Q: What surface of the target does the binder cover?

A: The binder, a nanobody, covers a patch of strands and neighbouring loops on the lysine biosynthesis protein LysW from a Planctomycetota bacterium. Everything said here about binding comes from computed structures and outcomes, not measurements.

Q: These are the starting sequences, each numbered sequentially rather than by an antibody scheme.

Target: MEMIRDGGKTIVCPECYAHLHLPEPVKEGQEIECQQCRVLVVIQRINGKLTPVARKPKDADEDKTW

Nanobody, the initial template: QVQLVESGGGLVQAGGSLRLSCAASGFISSNSNMYWYRQAPGKEREWVAAIILEIDLTRYADSVKGRFTISRDNAKNTVYLQMNSLKPEDTAVYYCNVENELSYDYVESYWGQGTQVTVSA

Backbone model:
């Protein structure tokens, strides 16, 4: 499945797989909030290819409250 | 075009179970995604679950993981949401949504009318 489409203007959310439409092609390091699932999507270069990666909202202390 | 009809909502006690159905009419491509959302009074609509047909993958919001299961029946063109261990905070109108990928860069989005789920303490 191709996760970046339309010359970089369409991103498939890696969490919920919604299509995210952008006014400009995405760039490495860009952060995009998925409008459907609210996950933070970070554009990373993996093996030379721009790749959307999901990063949950900052709840790093959630698992520490055992 | 595509029409979606949800059913299976109702009143249930906490700890109970319900199964929601979303019957789709019309063409659903093999690259389409099907979703459940919910909206409680005074809150924004939130995503609950997804089934990604192209890769046969299911995804869930953290708040429902382990309790809810999305599935489908290809023969009936129907998507289900099995909701177990229901809590009062699951009370909402539940909506079915289809993102029907007609071509690589063209996706149509369809929504059902919603079905009410009420979970009493």
């Amino acid at each position: 499945m191709e996760m970046i489409r339309d010359g970089g203007k369409t991103i498939v959310c890696p969490e919920c797989y919604a299509h995210l439409h952008l006014p400009e092609p995405v760039k490495e390091g860009q952060e995009i909030e998925c409008q459907q699932c609210r996950v933070l999507v970070v554009i990373q270069r993996i093996n030379g290819k721009l790749t959307p990666v999901a990063r949950k909202p900052k709840d790093a202390d959630e698992d520490k409250t055992w | 075009q595509v029409q979606l009809v949800e059913s299976g909502g109702g009143l249930v006690q906490a700890g109970g179970s319900l199964r929601l159905s979303c019957a789709a009419s019309g063409f659903i491509s093999s690259n389409s995604n099907m979703y459940w959302y919910r909206q409680a009074p005074g809150k924004e609509r939130e995503w609950v679950a997804a089934i990604i047909l192209e890769i046969d993958l299911t995804r869930y919001a953290d708040s429902v993981k382990g309790r809810f299961t999305i599935s489908r029946d290809n023969a009936k063109n129907t998507v289900y949401l099995q909701m177990n261990s229901l809590k009062p905070e699951d009370t909402a109108v539940y909506y079915c949504n289809v993102e029907n990928e007609l071509s690589y860069d063209y996706v149509e989005s369809y929504w059902g009318q919603g079905t009410q789920v009420t979970v009493s303490a």

What does p.Val107Asn do in CDR3?

A: It is predicted to be advantageous and becomes the template. Valine packs against target His19, whereas asparagine only grazes it. Binder Tyr104 gains a hydrogen bond to target Glu2, but the local contacts do not explain the gain.

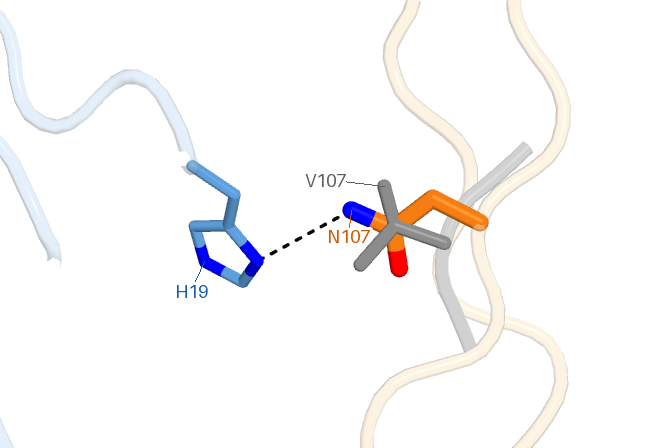
The p.Val107Asn site beside target His19, with the old side chain gray, the new one orange and target residues blue. Dashes in these pictures mark polar contacts in a single prediction; a bond that most other predictions lack is treated as absent in the text.

Q: What about p.Asp105Ala, also in CDR3?

A: This is predicted to be tolerated, and the template stays. Alanine removes a negative charge near target Asp6 and bonds through its backbone to target His21. Lost contacts, including binder Tyr104's bond to target Glu2, may offset that.

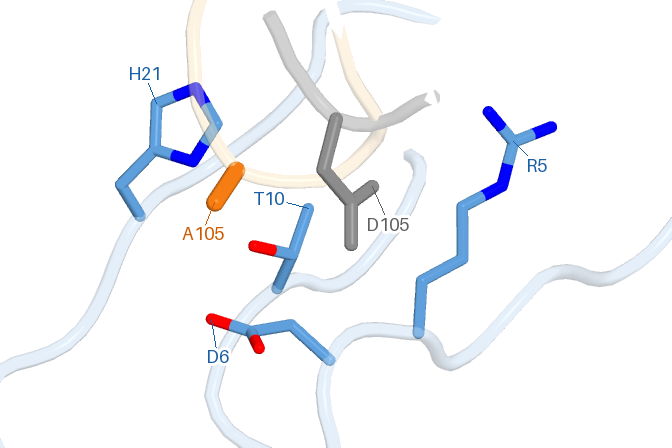
The p.Asp105Ala site with target Arg5, Asp6, Thr10 and His21.

Q: And p.Tyr104Glu/p.Asp105Ala?

A: The modelled interface improves, and both replacements enter the template. Tyrosine bonds to target Glu2 and rests on Arg5. Glutamate keeps the Arg5 packing and, despite the like charge, bonds to the target's Asp6 backbone, while its own backbone bonds to Thr10. Since binder Ala105 alone changes little, Glu104 probably matters, though perhaps only in this pairing.

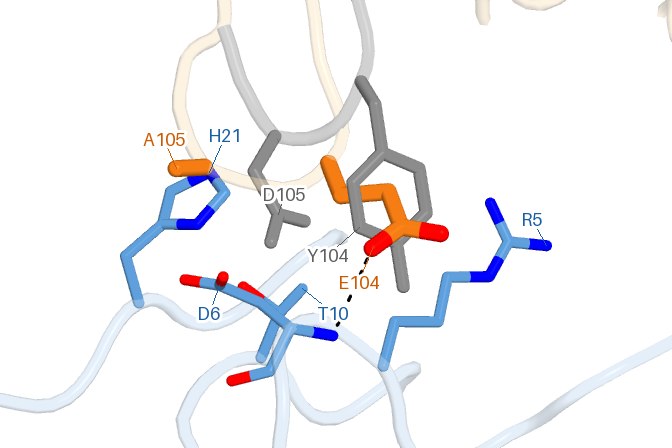
The p.Tyr104Glu/p.Asp105Ala sites, with the old binder overlaid on the new pose, beside target Arg5, Asp6, Thr10 and His21.

Q: What happens with p.Asn107Val?

A: The modelled interface deteriorates sharply. In this template, binder Asn107 hydrogen-bonds to target His21. Valine's nonpolar side chain cannot, and merely brushes His19. Binder Glu104 also loses its bond to target Asp6, suggesting that asparagine helps position the loop.

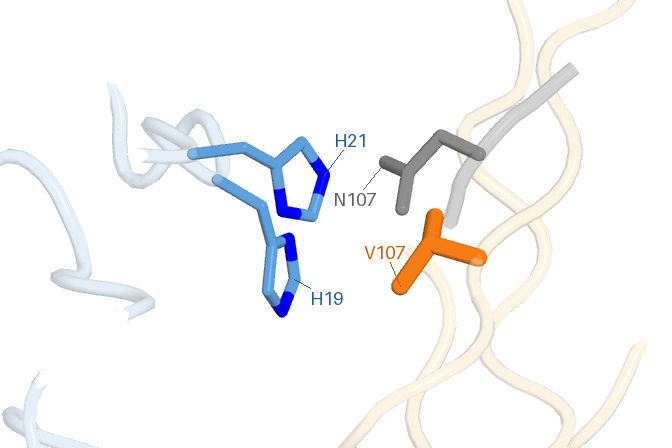
The p.Asn107Val site with target His19 and His21.

Q: How does p.Tyr35Phe fare in CDR1?

A: It is predicted to be severely damaging. Tyrosine bonds to the backbone of target Cys16 and Ala18 and packs on Cys16. Phenylalanine only packs on Ala18, so the missing hydroxyl looks like an important anchor.

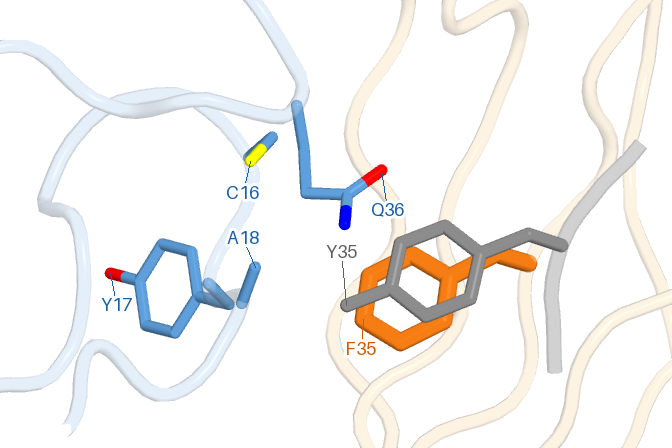
The p.Tyr35Phe site with target Cys16, Tyr17, Ala18 and Gln36.

Q: What does p.Glu101Pro do in CDR3?

A: The modelled interface deteriorates. Proline keeps glutamate's packing on target His19, but loses the hydrogen bond to it and the salt bridge to Arg5. Binder Glu104 sheds contacts too, perhaps because proline constrains the loop.

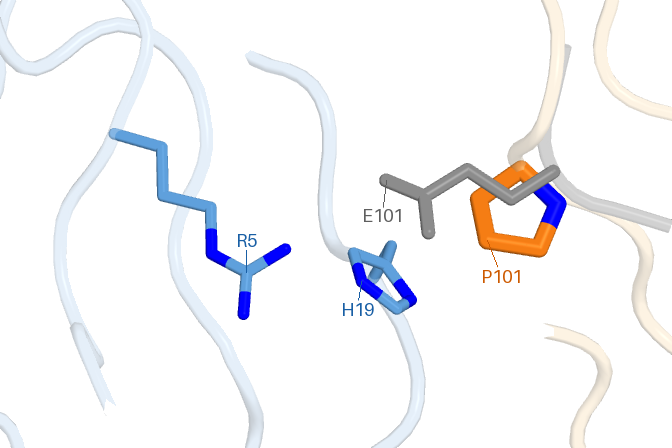
The p.Glu101Pro site with target Arg5 and His19.

Q: And p.Ile52Met in CDR2?

A: This mutant is predicted to be strongly damaging. Methionine packs on target Tyr17, as isoleucine does, and also reaches Met1. However, the salt bridges from binder Glu54 to target Arg5 and from binder Asp62 to target Lys56 disappear. The different shape may shift how the nanobody sits.

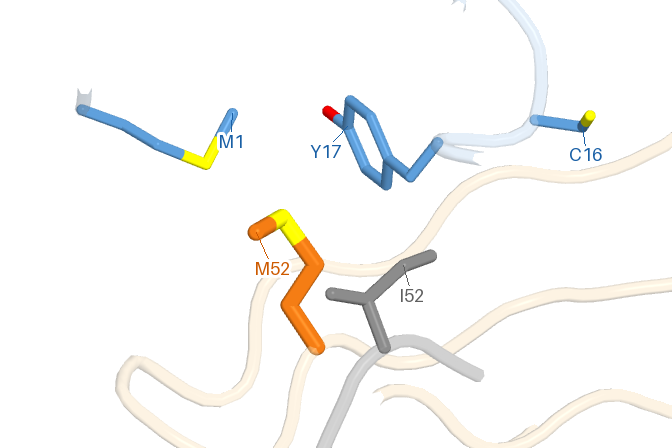
The p.Ile52Met site with target Met1, Cys16 and Tyr17.

Q: What about p.Ile52Phe?

A: The modelled interface deteriorates greatly. No reliable binding arrangement emerges, so there are no new contacts to read. A rigid ring may not fit where isoleucine meets target Tyr17.

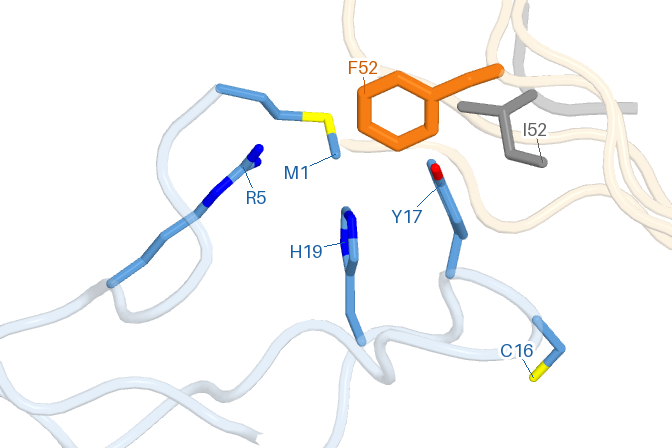
The p.Ile52Phe site with target Met1, Arg5, Cys16, Tyr17 and His19.

Q: How does p.Arg59Gln/p.Tyr106Asp fare?

A: The pair is predicted to be highly damaging, leaving the binder's placement uncertain. Binder Arg59 forms a salt bridge and a backbone hydrogen bond with target Glu15 and packs on Tyr17, while binder Tyr106 hardly reaches target His21. Losing arginine's charge is a plausible cause, but the two replacements cannot be separated.

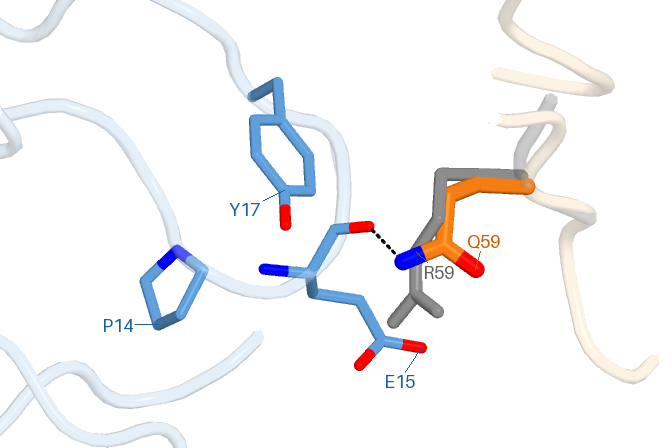
The p.Arg59Gln site with target Pro14, Glu15 and Tyr17.

Q: What follows from p.Asn33Ser in CDR1?

A: A large deterioration of the modelled interface. Asparagine bonds to the backbone of target Tyr17, whereas serine holds no lasting contact. It is polar too, but probably too short.

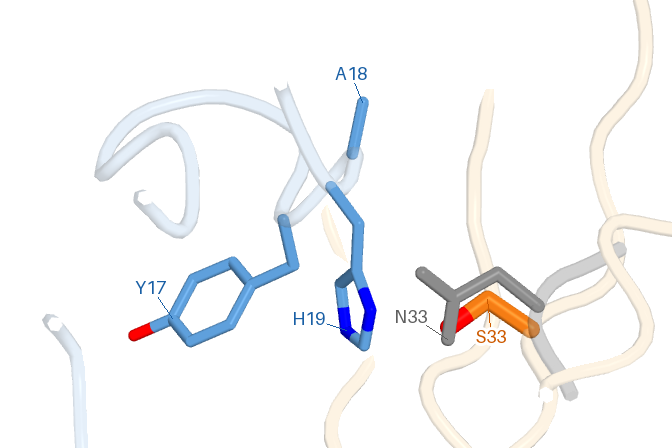
The p.Asn33Ser site with target Tyr17, Ala18 and His19.

Q: And p.Ile52Tyr?

A: It is predicted to be severely damaging. Isoleucine's packing on target Tyr17 gives way to a complex that cannot be modelled reliably. As with phenylalanine, the ring may be the wrong shape.

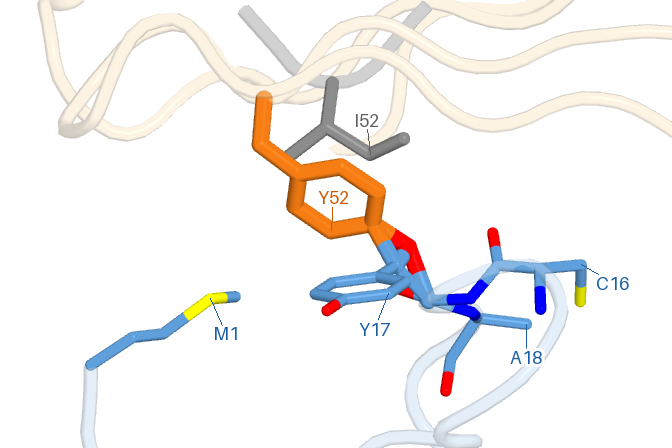
The p.Ile52Tyr site with target Met1, Cys16, Tyr17 and Ala18.

Q: What does p.Asn97Ser do at the base of CDR3?

A: The modelled interface is about as good as before, and the template is unchanged. Asparagine only skims target Gln36 and serine makes no consistent contact, so there seems little to lose.

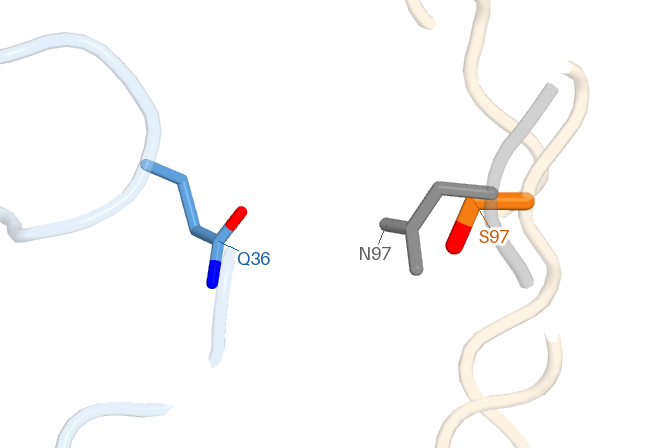
The p.Asn97Ser site with target Gln36.

Q: What about p.Tyr35Lys?

A: The modelled interface deteriorates steeply. Lysine makes only glancing contact with target Cys16, Tyr17 and Ala18. Although it can donate hydrogen bonds, its flexible chain reproduces neither tyrosine's backbone bonds nor its packing.

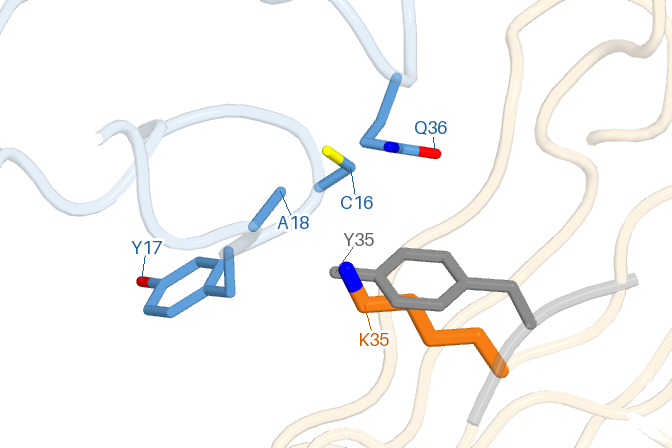
The p.Tyr35Lys site with target Cys16, Tyr17, Ala18 and Gln36.

Q: And p.Asn97Arg/p.Asn107Thr?

A: Together they are predicted to be damaging. Arginine gains a hydrogen bond to target Gln36, and threonine bonds to target His19 instead of His21. Meanwhile, binder Tyr35 loses both its bonds to the target backbone. That may outweigh the new bonds, though neither replacement can be singled out.

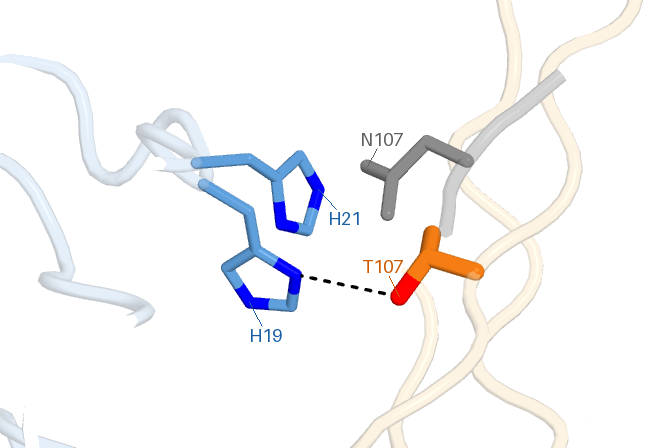
The p.Asn107Thr site with target His19 and His21.

Q: How does p.Asn31Ile fare in CDR1?

A: This is predicted to be advantageous and joins the template. Asparagine has no persistent contact, and isoleucine only brushes target Arg5 and His19. The benefit may be indirect, since binder Glu99 now packs on target Gln36 and binder Glu101 bonds to target His21.

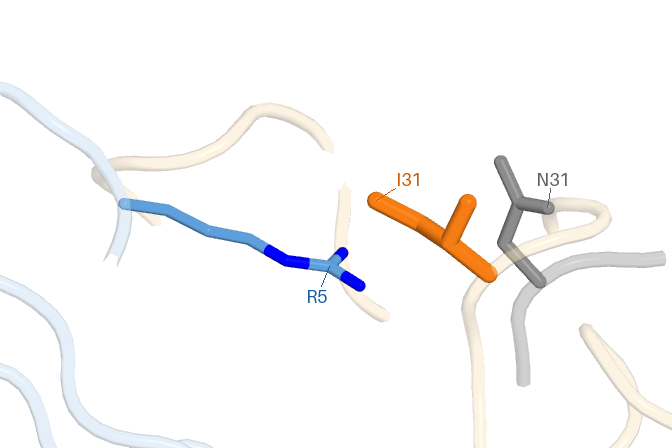
The p.Asn31Ile site with target Arg5.

Q: What happens with p.Ile52Val?

A: The modelled interface deteriorates substantially. Valine still packs on target Tyr17 and adds Met1, but binder Glu101 and Glu104 lose their bonds to target His21. With smaller, unbranched and aromatic side chains all faring poorly, isoleucine's exact shape seems to matter.

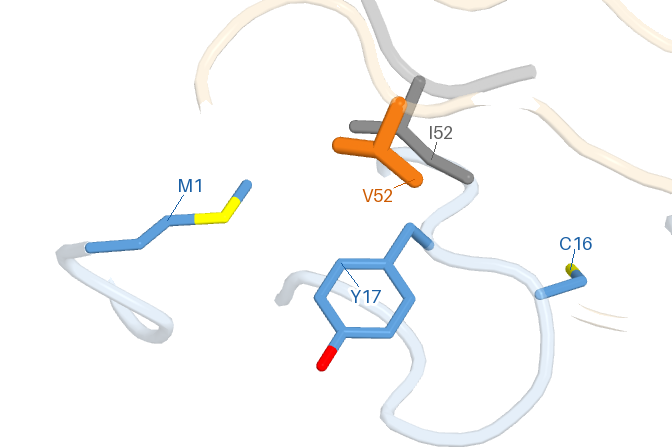
The p.Ile52Val site with target Met1, Cys16 and Tyr17.

Q: And p.Tyr35Leu?

A: It is predicted to be very damaging, with no dependable pose. Leucine lacks the hydroxyl that lets tyrosine bond to the backbone of target Cys16 and Ala18, a likely cause that also fits phenylalanine and lysine.

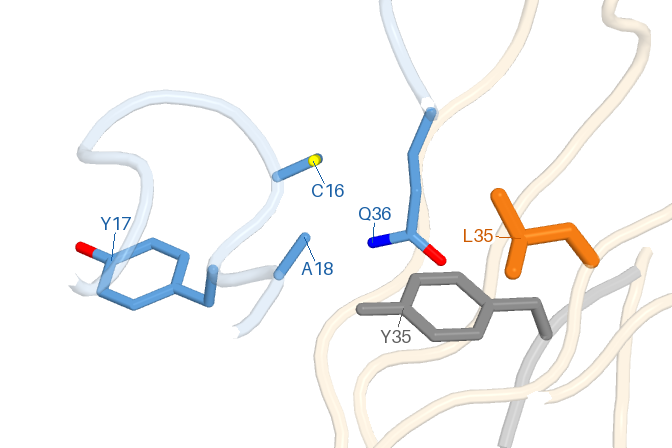
The p.Tyr35Leu site with target Cys16, Tyr17, Ala18 and Gln36.

Q: Which design is best overall?

A: The template carrying p.Asn31Ile/p.Tyr104Glu/p.Asp105Ala/p.Val107Asn. It is predicted to be far better than the start, though confidence in its interface is only moderate.

Its sequence: QVQLVESGGGLVQAGGSLRLSCAASGFISSISNMYWYRQAPGKEREWVAAIILEIDLTRYADSVKGRFTISRDNAKNTVYLQMNSLKPEDTAVYYCNVENELSEAYNESYWGQGTQVTVSA

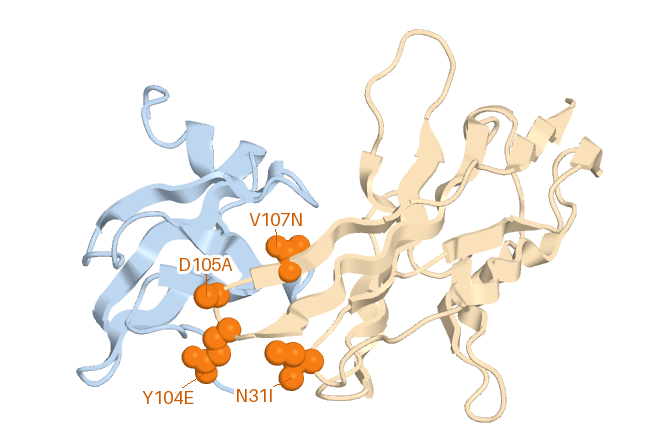
The final complex, with the target pale blue, the binder pale orange and side chains that differ from the start as orange spheres.

Q: What does this target want from a binder?

A: The predictions favor precise contacts with the target stretch from Glu15 to Ala18. Binder Asn33 and Tyr35 supply hydrogen bonds to its backbone, and Ile52 fits against target Tyr17. Binder Arg59 pairs with target Glu15, though its contribution is not isolated. In the framework, binder Tyr37 meets target Gln36 and Trp47 covers target Glu15, Cys16 and Cys37, but neither is varied.

In CDR3, the predictions favor polar side chains, Glu101 and Asn107, facing the target's histidines, and Glu104 with Ala105 near target Arg5 and Asp6. Isoleucine is preferred over asparagine at binder position 31, while position 97 tolerates serine.

They disfavor shortening binder Asn33, losing Tyr35's hydroxyl-bearing ring, reshaping Ile52, and putting proline at 101 or valine back at 107. An added contact is a poor guide if established ones disappear elsewhere.